User: The target is an anti-sigma factor antagonist from Streptomyces: MGAMMRHPTYDIRERTVNDNTVIELSGELDLMASTELVACLDAVCEAVPSRLVLDLRRVTFLDCSGLALLCRIRNRLAGGRGQLLLVLDDTRHRRLLRLTGLSDTFDIVTDVATALTRTSPPGRSDTSADGGI

The starting binder is this nanobody: QVQLVESGGGLVRTGGSLRLSCAASGSIFGLFSTKWYRQAPGLQREWIATIVLQTIKQYASSVEGRFTGSRENEETVYLYLNNLEPEDTAVYYCEVLGLRNGKKYWGQGTQVTVSS

Modelled complex:
């Protein structure tokens, strides 16, 4: 049996914009991608102390496994007092978040520039930092 | 098959500098997360640095400001050791996470000895 190369249907890239780290995901965020990306994104969450911008504008497919990955990232950052910002402009993916009841779970903006100028969303980082409800 | 080789250790005087490298060979395209540890004789292994992707870096308080990690390319990560002290004497190890396969890999270690 010869060596087998898997062709990834997704990609992950890092960019630095005005001293902020932006992680770009692209392609299909399905079960395979989510399974393979967990270790990477866990390592990112562990190393990022305060804010993570996740750019999803190049994601072409997003299902429940991909949503579970996003929830995992948010929960890990919240446990360490971090903040997750999603850059997402695809109408279908935003609708998926609405239909699954996750629209208010994430801080969502439509472009990276807006994500980087956002200092503190009203009533999210400040109200939940000390266990306030 | 991934093989990791740490190198760059040696004997140096207090206040000196070394550059350690952690190089992977094989099919794990992209060293996305590298952790550096050290183990001095008779002590437990100590985490000292983490480099994730290209720019995300963390350091233990014992080395912060003196040690700097950097990713050279998809197969090589460096750890620059500056202002070395005798307490930095240890075997230094890298641990690499293959981000697409989730496997962890260790090298054999490289000895750093700092003389007074």
């Amino acid at each position: 049996m010869g060596a087998m190369m898997r062709h990834p249907t997704y990609d992950i890239r890092e960019r630095t914009v005005n001293d902020n780290t932006v992680i770009e995901l692209s392609g299909e965020l399905d079960l395979m991608a989510s399974t393979e990306l967990v270790a990477c994104l866990d390592a990112v969450c562990e190393a990022v102390p305060s804010r993570l911008v996740l750019d999803l504008r190049r994601v072409t497919f997003l299902d429940c496994s991909g949503l579970a990955l996003l929830c995992r990232i948010r929960n890990r950052l919240a446990g360490g007092r971090g903040q997750l910002l999603l850059v997402l402009d695809d109408t279908r993916h935003r609708r998926l978040l609405r239909l699954t009841g996750l629209s208010d779970t994430f801080d969502i903006v439509t472009d990276v520039a807006t994500a980087l100028t956002r200092t503190s969303p009203p009533g999210r980082s400040d109200t939940s930092a000390d266990g306030g409800i | 098959q991934v093989q990791l080789v740490e190198s760059g250790g040696g004997l140096v005087r207090t206040g000196g500098s070394l550059r350690l490298s952690c190089a992977a060979s094989g099919s794990i395209f992209g060293l996305f997360s590298t952790k550096w540890y050290r183990q001095a004789p008779g002590l437990q292994r100590e985490w000292i640095a983490t480099i994730v992707l290209q720019t995300i870096k963390q350091y233990a308080s014992s080395v912060e400001g003196r040690f700097t990690g950097s990713r050279e390319n998809e197969e090589t990560v460096y750890l620059y050791l500056n202002n070395l002290e005798p307490e930095d004497t240890a075997v230094y190890y890298c641990e690499v996470l293959g981000l697409r396969n989730g496997k962890k890999y260790w090298g054999q270690g490289t000895q750093v000895t700092v003389s007074s």

Where do they meet?

Advisor: Every structure and binding outcome here is a prediction from a modeled interface, not a measurement. Numbering is sequential along each chain, with no antibody scheme.

The nanobody's CDR2 lies against target strand residues E14 and T21 and a nonpolar patch of A43, V44, A47 and V48. Binder K35 forms a salt bridge with target E46, and binder L97 touches target A39.

User: What does K35T+L53R+R100S do? Besides K35's salt bridge, binder L53 rests on target E14, and binder R100 grazes target P8, Y10 and E36.

Advisor: This mutant is predicted to bind far worse, so the starting design remains the template, the best design so far. No reliable pose emerges. Losing the salt bridge may hurt, but the edits cannot be separated.

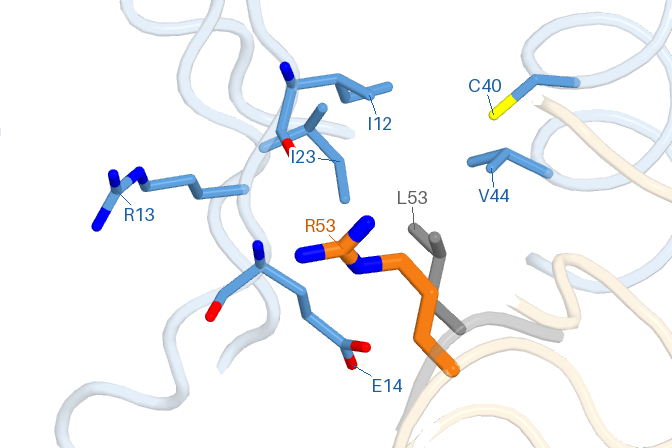
L53R on the earlier pose near target I12, E14 and V44, with the old side chain gray, the new one orange and target residues blue. Each close-up shows one of several predicted models, with close polar atoms joined by dashes; a bond that most other predictions lack is treated as absent in the text.

User: And I56R? Binder I56 sits against target T21, V44, A47 and V48.

Advisor: Predicted affinity decreases, and the edit is dropped. The pose is uncertain, but a long, charged side chain probably suits this mostly nonpolar patch poorly.

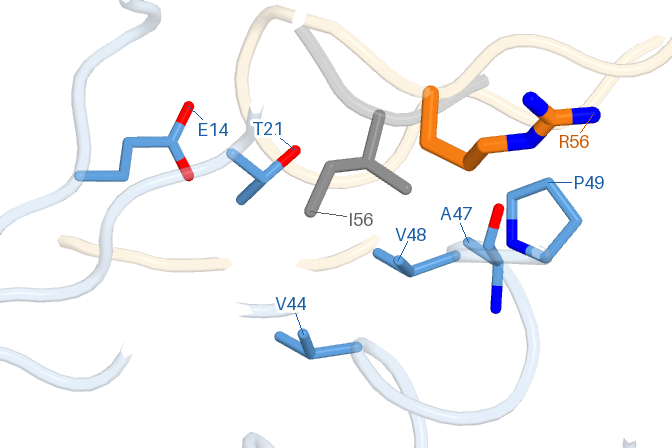
I56R beside target T21, V44, A47 and V48.

User: What about Q54R? Binder Q54 makes a backbone hydrogen bond to target E14.

Advisor: It comes out ahead in the prediction and becomes the template. R54 keeps that bond and also lies against E14. The added contact, perhaps with charge attraction, may explain the gain.

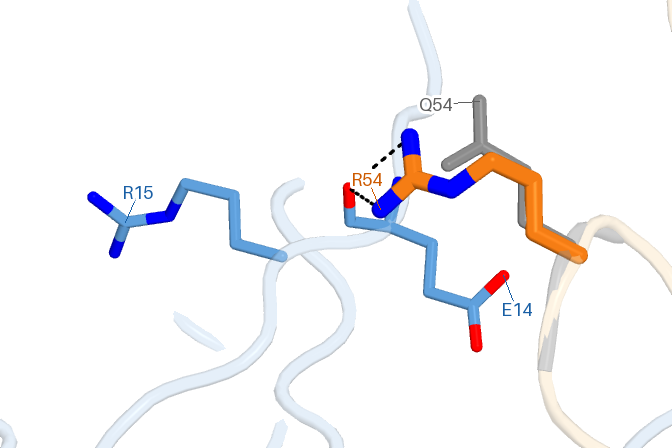
Q54R beside target E14 and R15.

User: How does I28T+R54S+Q58K fare? Binder I28 has no stable contact, R54 engages target E14, and Q58 touches target A47.

Advisor: The calculation disfavors it, and the template stays. Without a dependable pose, the contacts offer no explanation.

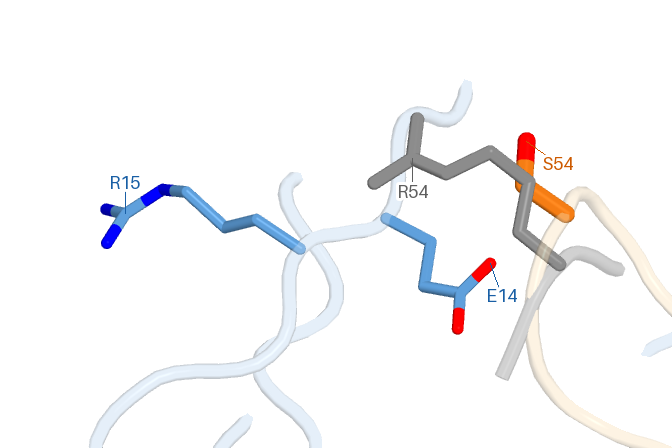
R54S beside target E14 and R15.

User: What of S27I+T55E+R100Y? Binder S27 makes no lasting contact, T55 hydrogen-bonds to target E14 through backbone and side chain, and R100 grazes target P8, Y10 and E36.

Advisor: Predicted affinity decreases sharply, so none is kept. The mutant cannot be placed reliably. A glutamate beside target E14 could repel it, though that edit is not isolated.

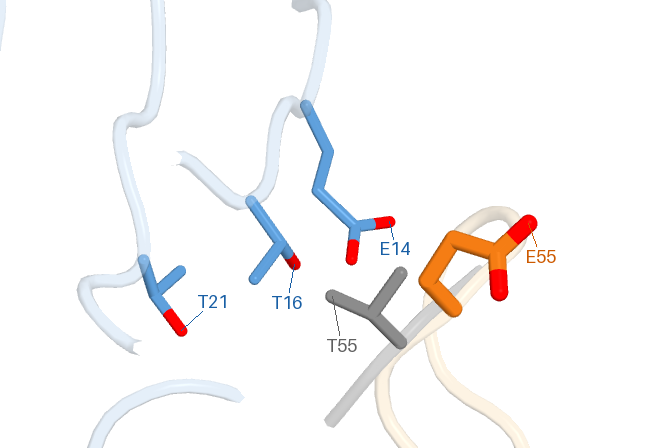
T55E near target E14, T16 and T21.

User: And R54S+Q58K+G98I? Binder R54 and Q58 touch target E14 and A47 respectively, while G98 has no stable contact.

Advisor: This mutant is predicted to bind far better and becomes the template. S54 keeps the backbone bond to target E14, and K58 hydrogen-bonds to the backbone of target E46. Binder F32 gains contacts with target I12 and V44, and binder L97 with target C40.

I98 has no steady contact itself, but replacing a flexible glycine may shape CDR3. R54S+Q58K came out behind when paired with I28T, which hints at a role for G98I without isolating it.

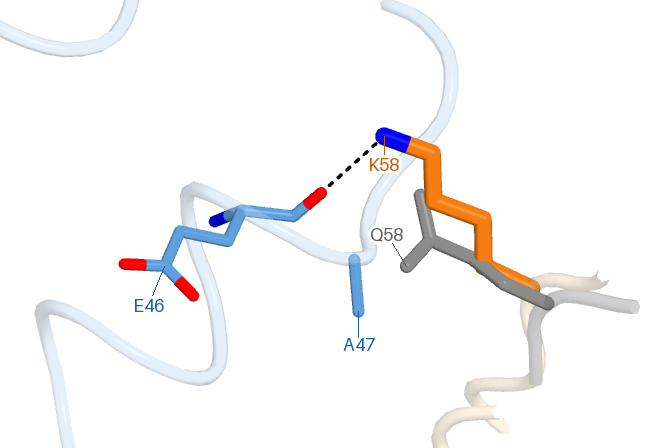
Q58K beside target E46 and A47.

User: What happens with K35L+L99F+G102A? Binder K35 pairs with target E46, L99 brushes target I12 and C40, and G102 grazes target A39.

Advisor: It falls far behind in the prediction, leaving the template unchanged. L35 and A102 have no stable contacts, and F99 lies on target helix residues A39, C40 and A43. Despite gains elsewhere, binder F32 loses target I12, C40 and V44. Both that loss and the missing salt bridge could matter.

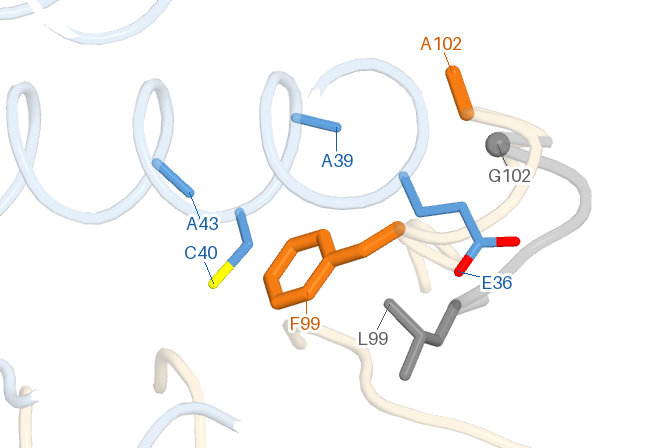
L99F+G102A near target E36, A39, C40 and A43, with the old binder laid onto the new pose.

User: And L99F alone, replacing that light touch on target I12 and C40?

Advisor: It is predicted to bind worse and is not kept. F99 again lies on the helix, and binder F32 loses the same contacts, although binder I56 gains some with target E14 and V44. In this arrangement the two rings may compete for space near target C40. The previous mutant's larger drop suggests an added cost from K35L, G102A or both.

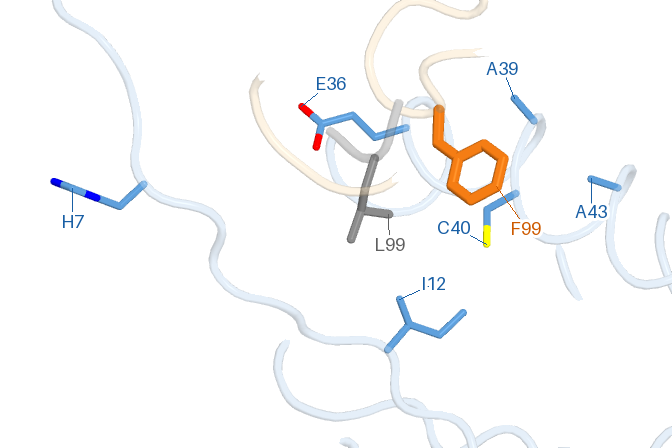
L99F near target I12, A39, C40 and A43.

User: How about F32W+T55F+K57S? Binder F32 covers target I12, C40 and V44, T55 hydrogen-bonds to target E14 and T21, and K57 grazes target A47.

Advisor: The calculation strongly disfavors it, so the template holds. No trustworthy pose results. Phenylalanine lacks threonine's hydrogen-bonding hydroxyl, and tryptophan may be too bulky, so either could contribute.

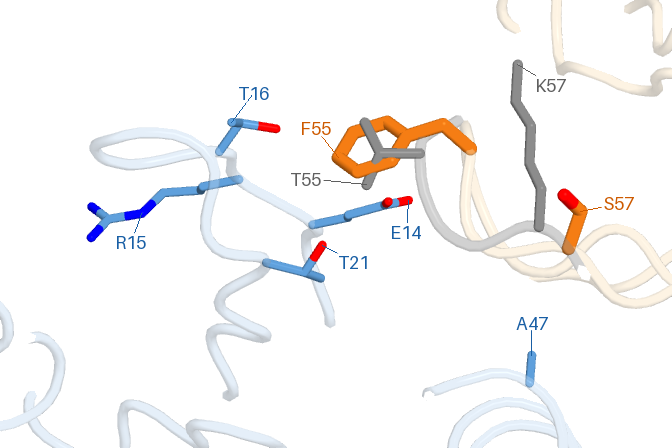
T55F+K57S near target E14, T21 and A47.

User: And F32W+K58E+L99I? Binder F32 covers that same patch, K58 bonds to the backbone of target E46, and L99 brushes target I12 and C40.

Advisor: Predicted affinity decreases greatly, and the edits are discarded. The pose is again unresolved. F32W is shared with the previous mutant, but binder E58 could also repel target E46.

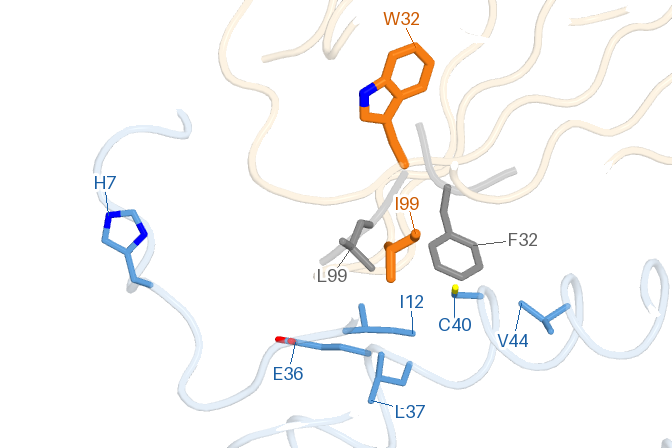
L99I+F32W near target I12, L37, C40 and V44.

User: What does S33G+L53V+R100G do? Binder S33 grazes target A43, L53 touches target E14, and R100 now rests on target P8 and Y10.

Advisor: It is predicted to bind much worse, and the template stays. There is no reliable pose to inspect. Smaller side chains may give up packing, and the glycines may loosen the loops.

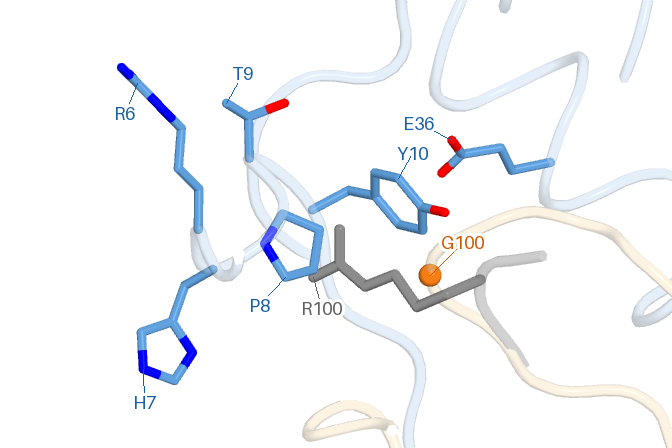
R100G near target P8, Y10 and E36.

User: What about F29Y+I56L+K57A? Binder F29 touches target M5, I56 sits on target T21, A47 and V48, and K57 grazes A47.

Advisor: This comes out far behind in the prediction and is set aside. The pose shifts: Y29 only brushes target R6, A57 still grazes A47, and L56 trades target T21 for V44 and a backbone bond to E14. Binder F32 loses its patch, and new contacts from binder L31, L53 and L99 apparently fail to compensate. Which edit drives the shift is unclear.

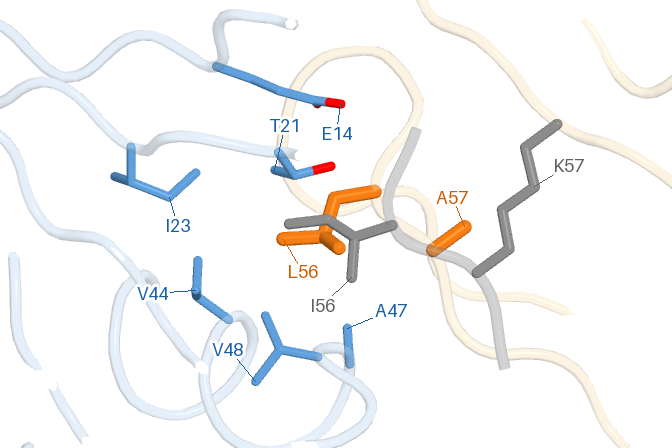
I56L+K57A near target T21, V44, A47 and V48.

User: And I28T+S33A+L99F? Each old residue makes light contact: binder I28 with target M5, S33 with target A43, and L99 with target I12 and C40.

Advisor: Predicted affinity increases, making this the template. T28 has no stable contact, and A33 still grazes A43. F99 now lies against target M5, R6, Y10 and I12. Binder F32 keeps its patch and adds target M5, while binder L53 gains target A3 and M5. Binder R100 leaves target P8 and Y10.

Since L99F alone was disfavored, one or both CDR1 edits probably let its ring settle where it complements F32.

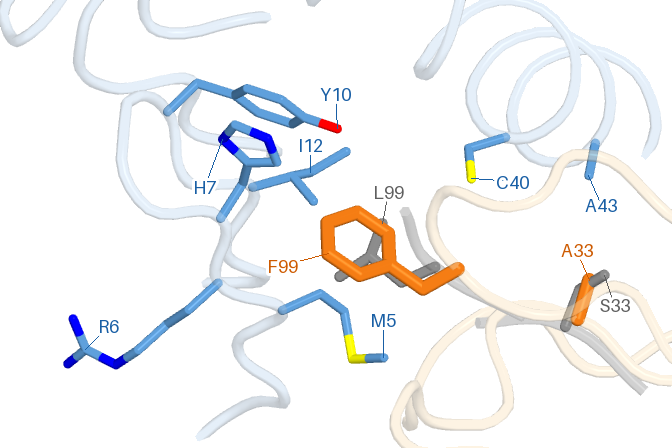
L99F+S33A near target M5, R6, Y10, I12 and A43.

User: How does F99Y fare, with binder F99 against target M5, R6, Y10 and I12?

Advisor: It is disfavored by the calculation, so F99 stays. Y99 still touches target I12 and hydrogen-bonds to its backbone and to target D11, which also pairs with binder R100. However, the ring leaves M5, R6 and Y10, and binder F32 and L53 lose their contacts near the target's N-terminus. The new polar bonds seem not to repay the lost packing.

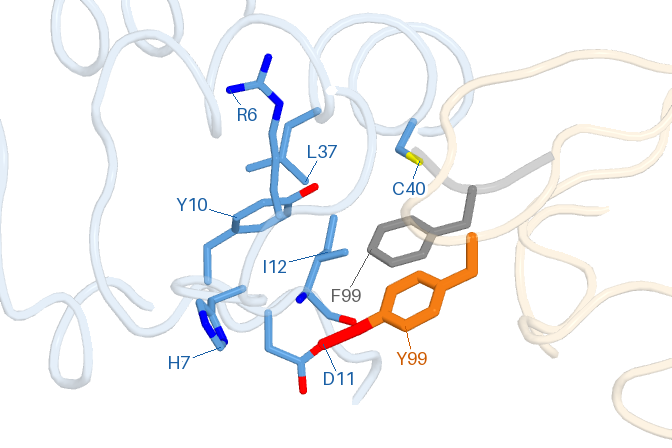
F99Y near target R6, Y10, D11 and I12.

User: What of V52L+I56L+L97I? Binder V52 touches target A43 and V44, I56 meets target T21, V44, A47 and V48, and L97 covers target A39 and C40.

Advisor: Predicted affinity decreases steeply, and the template is retained. L52 moves to target V44 and A47. L56 gains a backbone bond to target E14 but packs only against A47, and I97 keeps only target A39. All three edits preserve nonpolar character, so shape probably matters here.

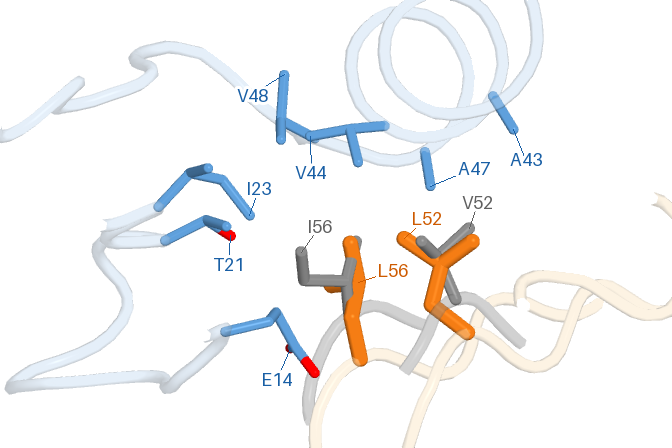
I56L+V52L near target T21, A43, V44, A47 and V48.

User: And F32R+L97V+R100Y? Binder F32 covers target M5, I12, C40 and V44, and L97 meets target A39 and C40. Binder R100 touches target H7 and forms a salt bridge with target E36.

Advisor: The mutant is predicted to bind far worse and is dropped. R32 pairs with target D11 but retains only C40 from the old patch. V97 keeps only target A39, and Y100 merely brushes target R6 and E36. Reduced nonpolar packing and the lost E36 bridge are both plausible causes.

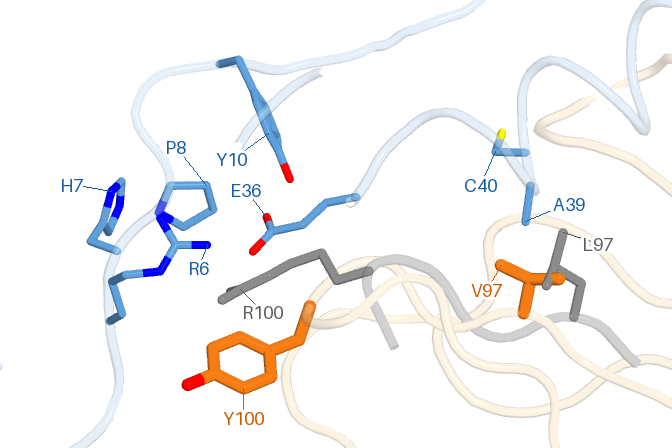
R100Y+L97V near target H7, E36, A39 and C40.

User: Which design is best overall, and what does this target want?

Advisor: The best carries I28T+S33A+Q54S+Q58K+G98I+L99F. It is predicted to bind far better than the start, with a confidently modeled interface.

Its sequence is: QVQLVESGGGLVRTGGSLRLSCAASGSTFGLFATKWYRQAPGLQREWIATIVLSTIKKYASSVEGRFTGSRENEETVYLYLNNLEPEDTAVYYCEVLIFRNGKKYWGQGTQVTVSS

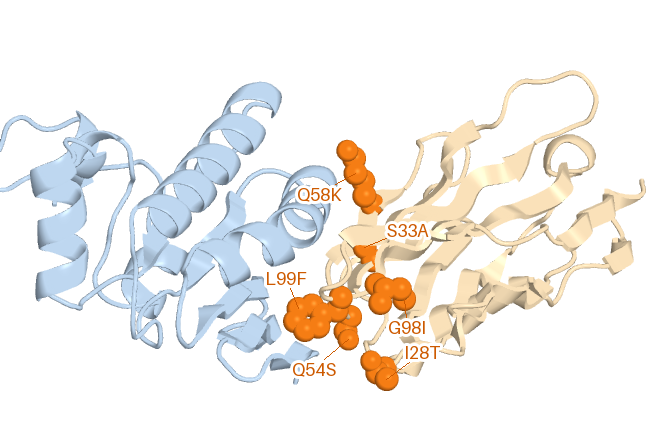
The final complex, with the target pale blue, the binder pale orange and side chains that differ from the start as orange spheres.

The predictions favor a closely fitted nonpolar core. Binder F32 spans target M5, I12, C40 and V44, while binder V52, I56 and L97 follow the helix. Binder L53 and F99 cover the target's N-terminal stretch, though F99 is favored only alongside I28T+S33A.

Around that core, they favor polar partners for the target's glutamates: binder T55 and the backbone at position 54 for E14, binder K35 and K58 for E46, and binder R100 for E36.

They disfavor arginine at binder position 56 and tyrosine at 99. With less certainty, because the edits came in groups, they also argue against acidic residues at 55 or 58, replacing or displacing F32, and reshaping the aliphatic side chains at 52, 56 and 97.